# Minibinder mutants against a DinB-like protein

The target is a DinB-like domain-containing protein from Sphingobacteriaceae.

Target sequence: MKLSEAFQQATDEFITLIETLDEDELNMKPEYGRWSPGQISDHIHKSYASAETMIGHTESTNRAPEEKVSSIRNVFTDFTIQMQSPKAILPSEQHLDKSRLLMNLQNRVAQIMEIINTRDLSETCLDFVIPEYGAFTRLEWAWFNTYHTQRHLHQLKDVIHDITKKR

Starting binder sequence: MSLKEQLQEKLSRLKELLKENHGVEDFHGSEAAQRFGFFFIVAYYEKKGELTEEEKKLIEEIYELYKKLEQ

Predicted starting complex, target first:
């Protein structure tokens, strides 16, 4: 599947699921220690700040631009196990406003889609480098955002299922 | 000192420790991009079990400041 299609499909499905929830459901935790749908959405929105790295300082790339994509996928497998910790990447603990959350998500999704469609994806991004993995190209950051969204889409579906059963 | 000034001071100190202890290069950009970098780096080293006690304490302080700023 092409990158642009994968990102669009994941984000469209994510946003559609959030749109189907009322504000009480959006803020409902399925149980103590698990995130609400709103918290999952807030976490994803915060992670899309990586778009600023994608449009930041770059240099030419001396390797295949997609070289680290498989490692990025594997990072999300490992990261998901550890990110169930409350300290890992923290969403807001406040009541989340549905309209604002959707607007913020849609703005970041549009920003990342514009980068995918208009920028040289082969360039190496310099403003944030993950230790031991090295700097990512714009292409690799775009796949990072895609795989991260897909993983949390799976989590969102599980949470919606659980809160719907509780009513 | 404002909450934002306290946050920036503590973020600067944490970046120094991460560079000294782990060779982590700085992370740049807007407040949102630095927040993303902070959370990612913390998750990465927490998973590895490589955070020092000084780093852990400072990370908790930064976390509390982010929470207060969202209120």
């Amino acid at each position: 599947m092409k990158l642009s299609e994968a990102f669009q499909q994941a984000t469209d499905e994510f946003i559609t699921l959030i749109e189907t929830l009322d504000e009480d459901e959006l803020n409902m935790k399925p149980e103590y220690g698990r995130w609400s749908p709103g918290q999952i959405s807030d976490h994803i929105h915060k992670s899309y700040a990586s778009a600023e790295t994608m449009i930041g300082h770059t240099e030419s790339t001396n390797r295949a631009p997609e070289e680290k994509v498989s490692s990025i996928r594997n990072v999300f497998t490992d990261f998901t196990i550890q990110m169930q910790s409350p300290k890992a990447i923290l969403p807001s603990e406040q009541h989340l406003d549905k309209s604002r959350l959707l607007m913020n998500l849609q703005n970041r999704v549009a920003q990342i889609m514009e980068i995918i469609n208009t920028r040289d994806l082969s360039e190496t991004c310099l403003d944030f480098v993950i230790p031991e993995y090295g700097a990512f190209t714009r292409l690799e950051w775009a796949w990072f955002n895609t795989y991260h969204t897909q993983r949390h889409l799976h989590q969102l579906k599980d949470v919606i299922h659980d809160i719907t059963k509780k009513r | 000192m404002s909450l934002k000034e306290q946050l920036q001071e503590k973020l600067s100190r944490l970046k120094e420790l991460l560079k000294e202890n782990h060779g982590v290069e700085d992370f740049h950009g807007s407040e949102a991009a630095q927040r993303f970098g902070f959370f990612f780096i913390v998750a990465y080293y927490e998973k590895k079990g490589e955070l020092t006690e000084e780093e852990k304490k400072l990370i908790e302080e930064i976390y509390e400041l982010y929470k207060k700023l969202e209120q």

Every structure here, and every gain, loss or lack of change, is a computed estimate rather than a measurement.

## Around the rim of the interface

Q: What does the replacement Y44K do to the starting binder?

A: Computed binding goes down sharply. Tyr44, on the binder's second helix, lies against target Pro131 and Glu132, hydrogen bonding to the backbone of the first and also to the second. Lysine might seem a good partner for glutamate, but the mutant cannot be placed reliably on the target. The ring and hydroxyl probably supply a fit that charge cannot.

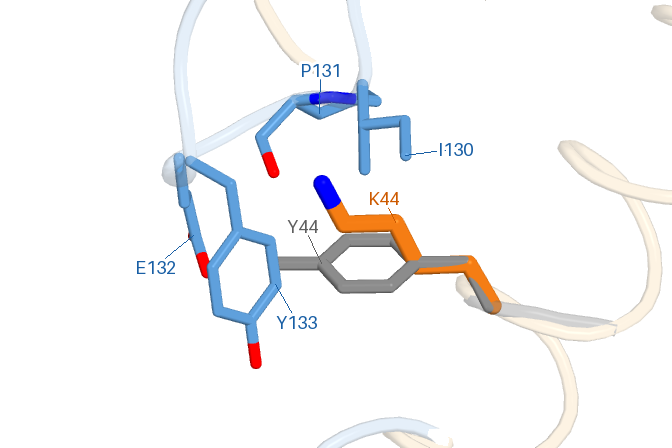
Y44K overlaid on the earlier pose near target Pro131 and Glu132, with the old side chain gray, the new one orange and target residues blue. In every panel, a dashed line is a polar contact in that particular model; the discussion ignores those that don't recur across predictions.

Q: How does S30T, in the binder's loop, fare?

A: It is predicted to be very damaging. Ser30 hydrogen bonds to target Glu52, whereas the threonine mutant has no dependable binding arrangement. Threonine keeps the hydroxyl, so its extra methyl group may crowd the site or alter the loop's shape.

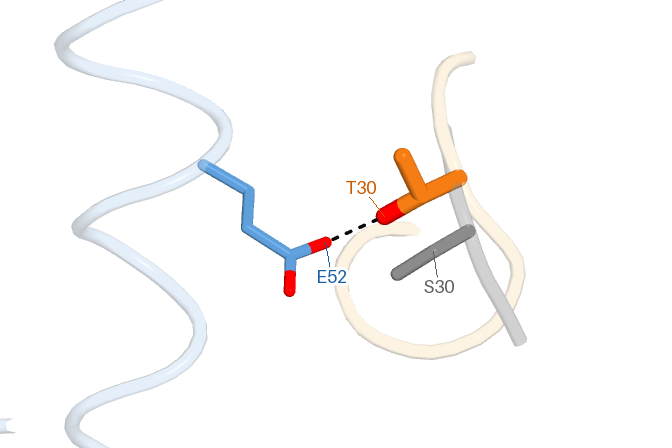
S30T beside target Glu52.

Q: What happens with V42I, on the second helix?

A: Computed binding falls steeply, and the model settles on no convincing complex. Binder Val42 only grazes target Lys87, so the contacts do not explain this loss. The starting sequence remains the best design so far.

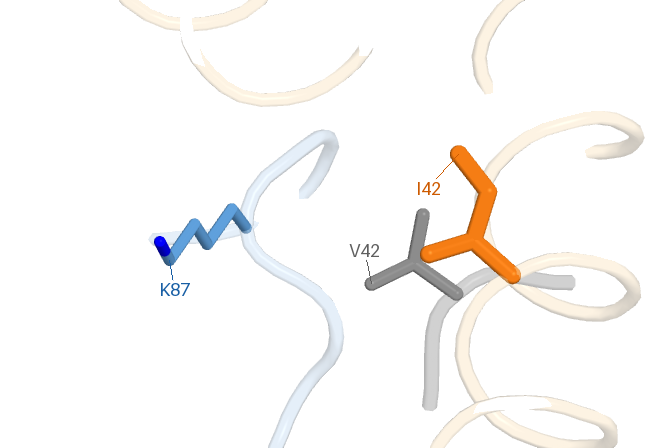
V42I beside target Lys87.

## The second helix and the hydrophobic patch

Q: What comes of G37A/F40L?

A: The pair is predicted to be advantageous. Binder Gly37 hardly reaches target Phe128, but alanine's methyl group rests against it. Leu40 keeps the old phenylalanine's contacts with target Phe128, Ile130 and Phe144 and adds Phe79. Elsewhere, binder Tyr63 gains a hydrogen bond to target Glu93, while binder Glu70 comes near the like-charged target Asp42.

Closer nonpolar packing may explain the gain, and alanine also suits a helix better than glycine, but neither replacement is tested alone. Both carry forward in the best design so far.

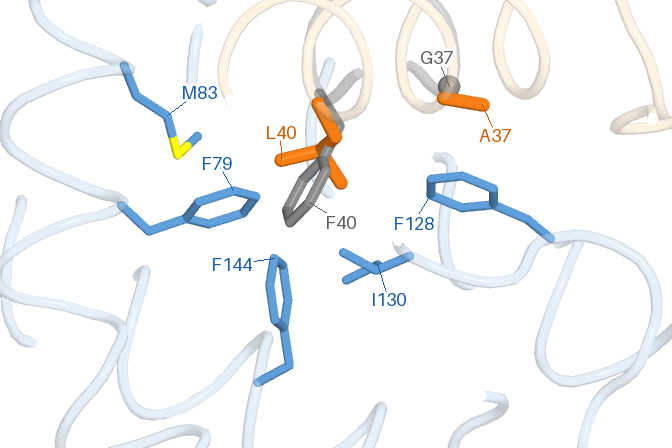
G37A/F40L with target Phe79, Phe128, Ile130 and Phe144.

Q: What is the effect of adding F27N/K47S?

A: Computed binding goes down a long way. In the best design so far, loop residue Phe27 brushes target Asp127 and Phe128, while Lys47 lies against target Asp78 and Gln82 and forms a salt bridge with the aspartate. The mutant's placement is uncertain. Serine cannot make that bridge and asparagine lacks the ring, so either loss could matter.

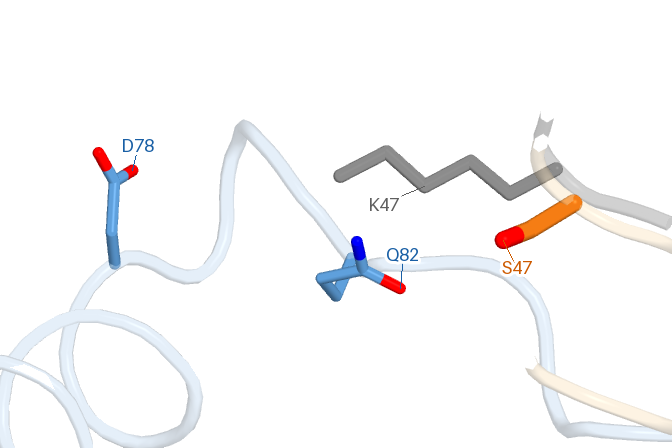
K47S near target Asp78 and Gln82.

Q: How does R35Y/F39L compare with the best design so far?

A: It is predicted to be strongly damaging. Binder Arg35 sits against target Lys46 despite their shared positive charge, and binder Phe39 covers target Ile89 and Leu90. Tyrosine would remove the repulsion, yet no credible complex emerges. Leucine may be too small for the surface Phe39 covers, though Tyr35 could also be responsible.

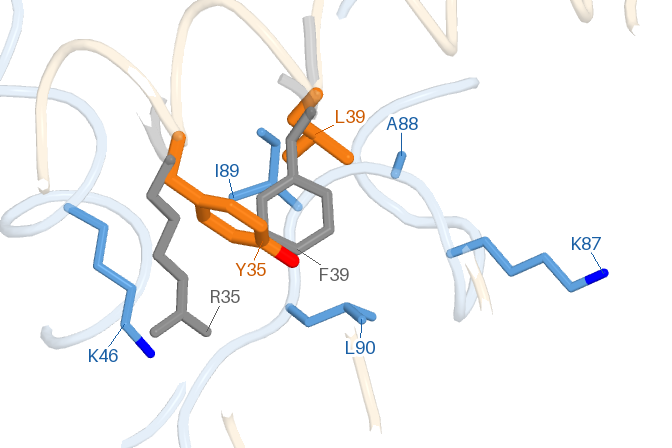
R35Y/F39L overlaid on the earlier pose, near target Lys46, Ile89 and Leu90.

Q: And F39L/E46K?

A: Computed binding again drops heavily, with no reliable fit to the target. The ring that meets target Ile89 and Leu90 is removed, and binder Glu46, which just reaches target Lys87, takes on the same charge as that lysine. Two poor mutants sharing F39L suggest that the ring matters, although neither isolates it.

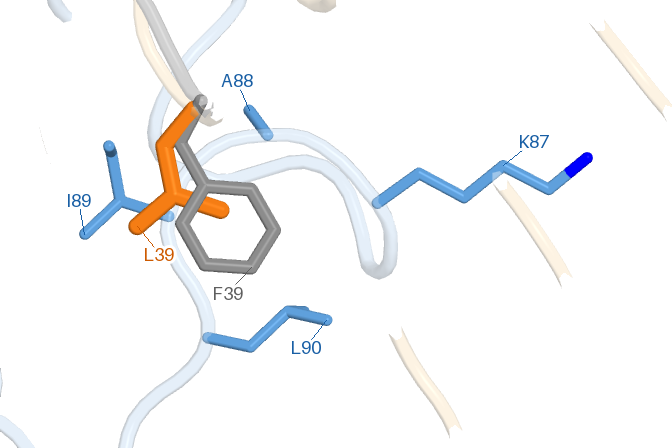
F39L overlaid on the earlier pose, near target Ile89 and Leu90.

Q: What does L40N do on its own?

A: It is predicted to be highly damaging. Binder Leu40 contacts target Phe79, Phe128, Ile130 and Phe144, and asparagine keeps only Phe128. The binder shifts, and its Lys47 loses both the salt bridge to target Asp78 and its packing against Asp78 and Gln82. Since asparagine is close to leucine in size, the likely problem is a polar amide among nonpolar side chains.

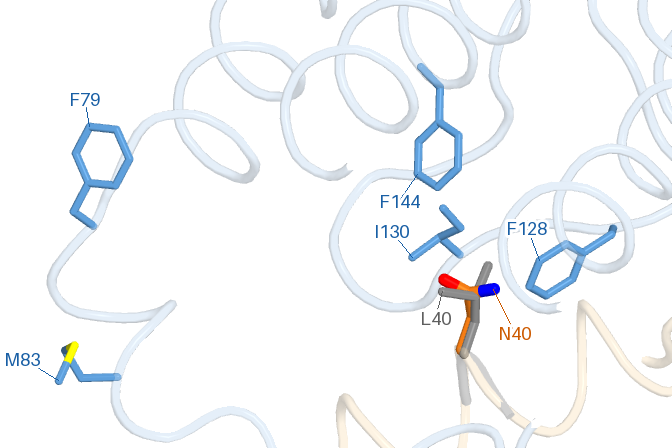
L40N with target Phe79, Phe128, Ile130 and Phe144.

Q: Where does F36M/L40D leave the design?

A: Computed binding goes far down, and the complex can no longer be modelled with confidence. Binder Phe36 nestles among target Ser47, Ser50, Phe128, Trp141 and Phe144, where flexible methionine may be a poor substitute for a flat ring. Aspartate also puts a charge into the hydrophobic site of Leu40, which is generally costly. The two effects cannot be separated.

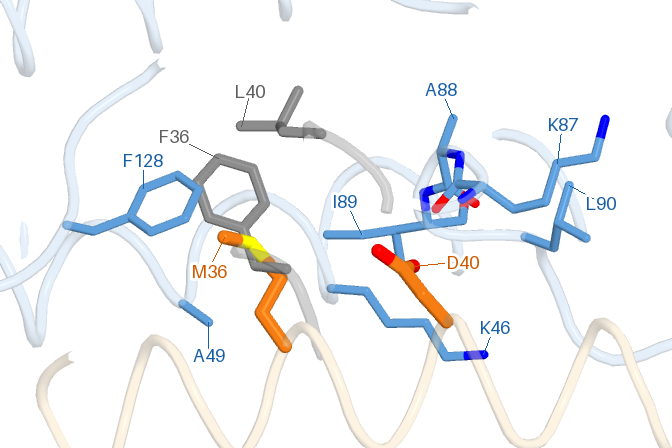
F36M/L40D with nearby target residues including Lys46, Ile89 and Phe128.

Q: How does Y44K behave in the design carrying Ala37 and Leu40?

A: The replacement is predicted to be severely damaging here too. Binder Tyr44 still rests on target Pro131 and Glu132 and hydrogen bonds to the glutamate. With lysine there is no trustworthy placement, so the revised packing nearby does not appear to make up for the tyrosine.

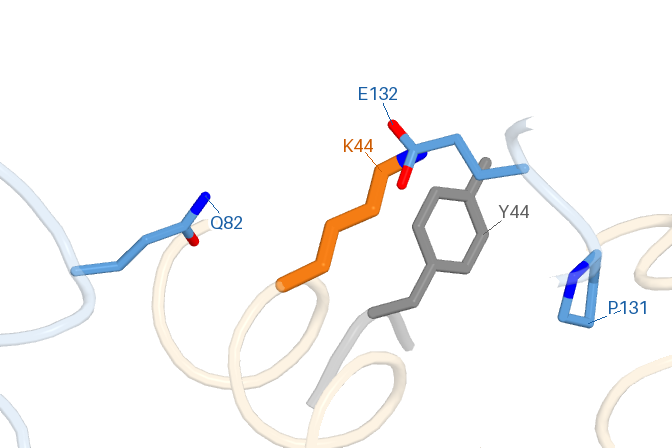
Y44K near target Gln82, Pro131 and Glu132.

Q: What follows from L40V/K47R?

A: Computed binding goes up. Binder Val40 keeps target Phe128 and Ile130 but gives up leucine's contacts with Phe79 and Phe144. Arg47 has no consistent partner in this model, whereas Lys47 met target Asp78 and Gln82. These reduced contacts do not explain the gain, and neither replacement can be credited alone, although the pair does keep position 40 nonpolar and position 47 positive. This mutant becomes the best design so far.

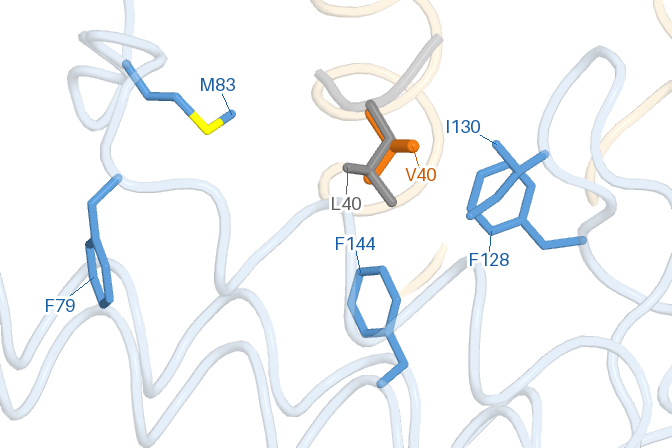
L40V with target Phe79, Phe128, Ile130 and Phe144.

## The binder's loop and the neighbouring helix

Q: What do the loop replacements V24L/F27R do?

A: Together they are predicted to be very damaging. Binder Val24 makes only glancing contact with target Pro131, while Phe27 now lies against target Phe128. The mutant finds no well-defined position. Trading an aromatic partner for a charged one is a plausible cause, though the larger Leu24 may contribute.

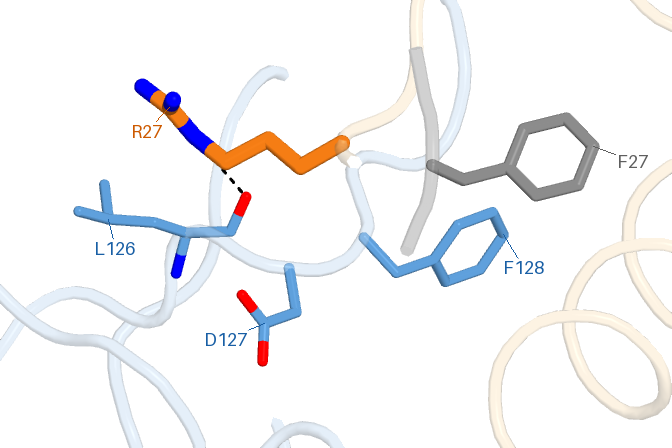
F27R near target Leu126, Asp127 and Phe128.

Q: What is the result of V24R/R35Y?

A: Computed binding goes down markedly. Binder Arg24 makes fuller contact with target Pro131 than valine did. Tyr35 stays against target Lys46 without arginine's charge repulsion and hydrogen bonds to the backbone of target Leu90.

Elsewhere, however, binder Phe27 leaves target Phe128, binder His28 loses its backbone hydrogen bond to target Asp127, and binder Tyr44 loses its hydrogen bond to target Glu132. The local gains seem to be outweighed by this loosened hold on one target loop.

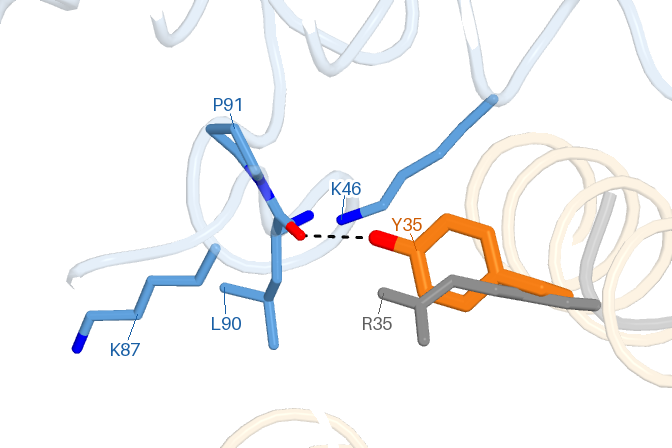
R35Y near target Lys46 and Leu90.

Q: What about Y44K alongside Ala37, Val40 and Arg47?

A: Once more, computed binding plunges and the binder's placement is unresolved. The tyrosine had kept its packing on target Pro131 and Glu132 and its hydrogen bond to the latter. The same result in three backgrounds suggests that this site needs more than a complementary charge.

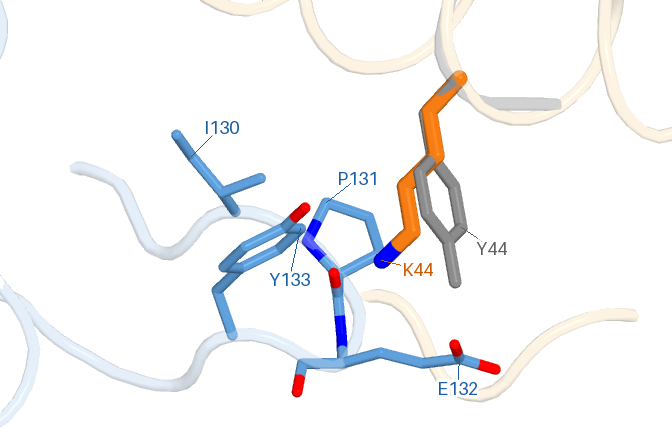
Y44K overlaid on the earlier pose, near target Pro131 and Glu132.

Q: How does R35M/A37L turn out?

A: It is predicted to be badly damaging, and yields no believable complex. Methionine removes the positive charge beside target Lys46, while leucine adds bulk where binder Ala37 already meets target Phe128. Crowding at position 37 is one possible reason. Arg35 may also be more useful than it looks, since every mutant replacing it fares poorly, though always with a second replacement.

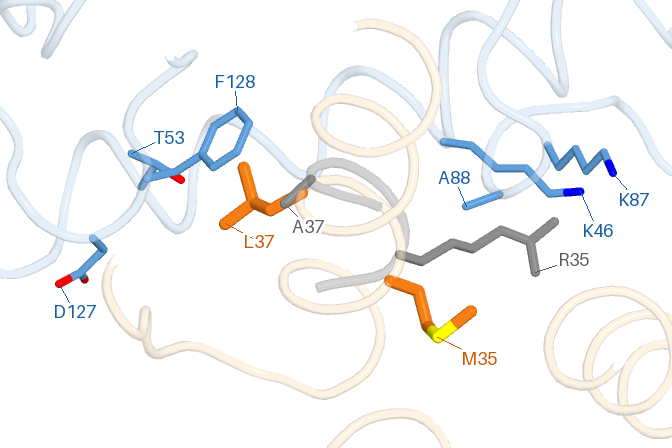
R35M/A37L with target residues including Lys46 and Phe128.

Q: What does H28L change?

A: It is predicted to be tolerated, with computed binding about level. Like histidine, Leu28 in the binder's loop lies against target Asp127 and keeps the hydrogen bond between the two backbones. That bond needs no particular side chain, which probably explains the tolerance. The best design so far retains His28.

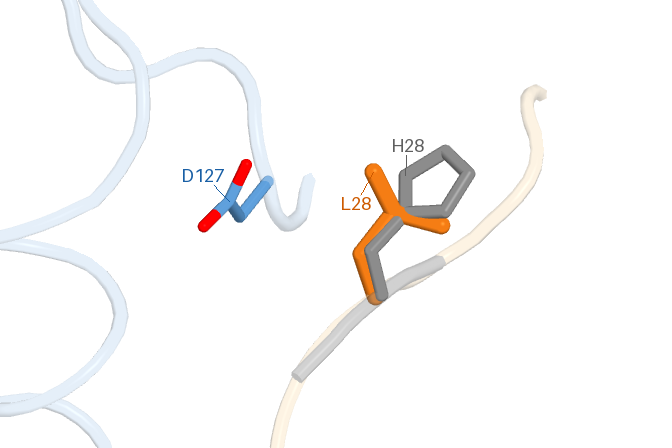
H28L beside target Asp127.

## The third helix and the central contacts

Q: What happens with F36D/Y63K?

A: Computed binding goes down drastically, and no secure fit is found. Binder Tyr63, on the third helix, has no persistent target contact at this stage. Phe36, in contrast, sits against target Ser47, Ser50, Phe128, Trp141 and Phe144. A small charged aspartate in that largely aromatic site is the likelier cause, although Lys63 is not tested separately.

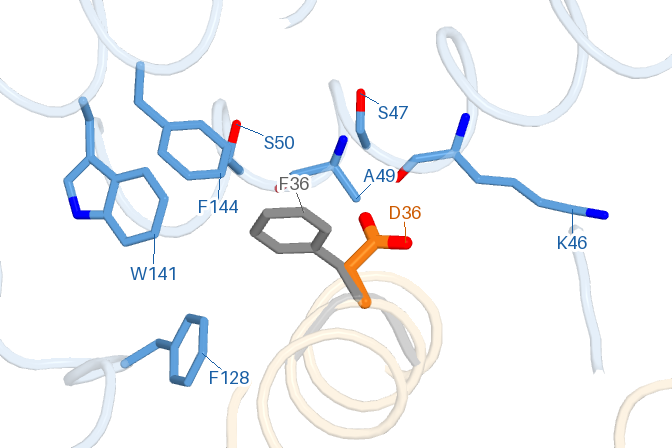
F36D overlaid on the earlier pose, with target Ser47, Ser50, Phe128, Trp141 and Phe144.

Q: What does Y63E do by itself?

A: This replacement is predicted to be advantageous. Where tyrosine had no lasting partner, binder Glu63 lightly touches target Lys87. Attraction between opposite charges may help, but the contact is faint and no salt bridge is seen, so the explanation is tentative. Glu63 joins the best design so far.

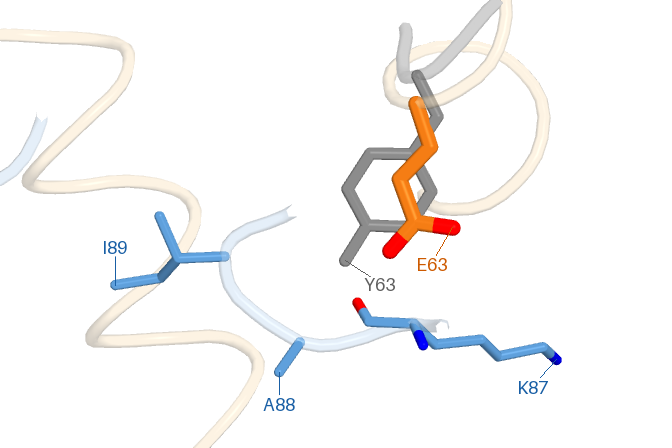
Y63E near target Lys87, Ala88 and Ile89.

Q: How does V40M/K67E fare?

A: Computed binding goes down. Binder Met40 keeps target Phe128 and exchanges valine's contact with Ile130 for one with Phe144. On the third helix, Lys67 had formed a salt bridge with target Glu93, whereas the like-charged Glu67 has no stable partner. Either the lost bridge or the altered packing could account for the decline, and neither replacement is kept.

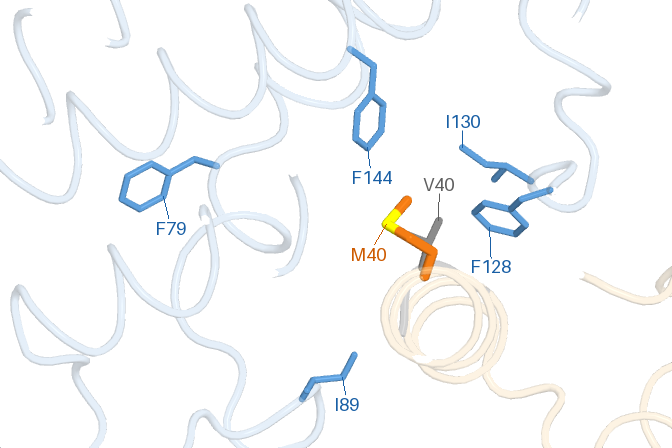
V40M with target Phe79, Phe128, Ile130 and Phe144.

## The whole interface

The best design overall carries G37A/F40V/K47R/Y63E. Its computed binding is far above that of the start, and its interface is modelled with confidence.

Final binder sequence: MSLKEQLQEKLSRLKELLKENHGVEDFHGSEAAQRFAFFVIVAYYERKGELTEEEKKLIEEIEELYKKLEQ

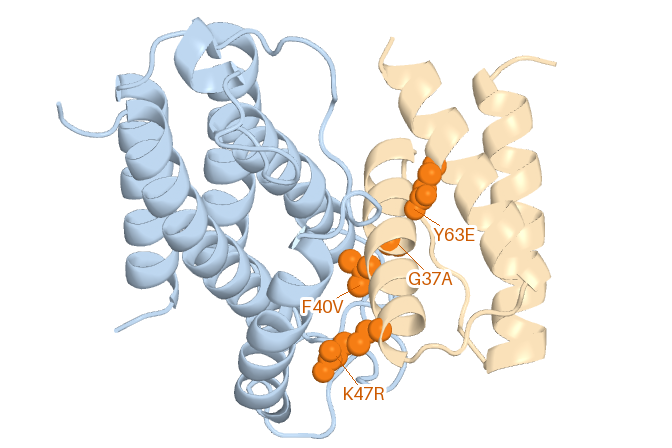
The final complex, with the target pale blue, the binder pale orange and side chains that differ from the start as orange spheres.

The predictions favor a nonpolar second helix set against target Phe128 and its hydrophobic neighbours. On the binder, that means aromatic Phe36 reaching target Trp141 and Phe144, small Ala37 against Phe128, and valine or leucine at position 40 against Phe128 and Ile130. Phe27 and Ile41 also cover target Phe128, and Phe39 meets target Ala88 and Ile89. Much of this evidence comes from paired replacements, so individual preferences remain uncertain.

Around that core, the models favor binder Tyr44 against target Pro131 and Glu132, Ser30 bonding to target Glu52, and a loop that holds the backbone of position 28 against target Asp127, with either histidine or leucine. Complementary charges line the edge. In the final model, binder Arg47 does form a salt bridge with target Asp78, and binder Lys48, Lys67 and Glu70 pair with target Glu132, Glu93 and Lys46, respectively. Glutamate is preferred to tyrosine at binder position 63, near target Lys87.

The predictions argue against polar or charged side chains at binder positions 36 and 40, lysine at 44, and even one added carbon through S30T or V42I. They also give no support for new local contacts that come at the expense of the binder's hold on the target loop from Asp127 to Glu132.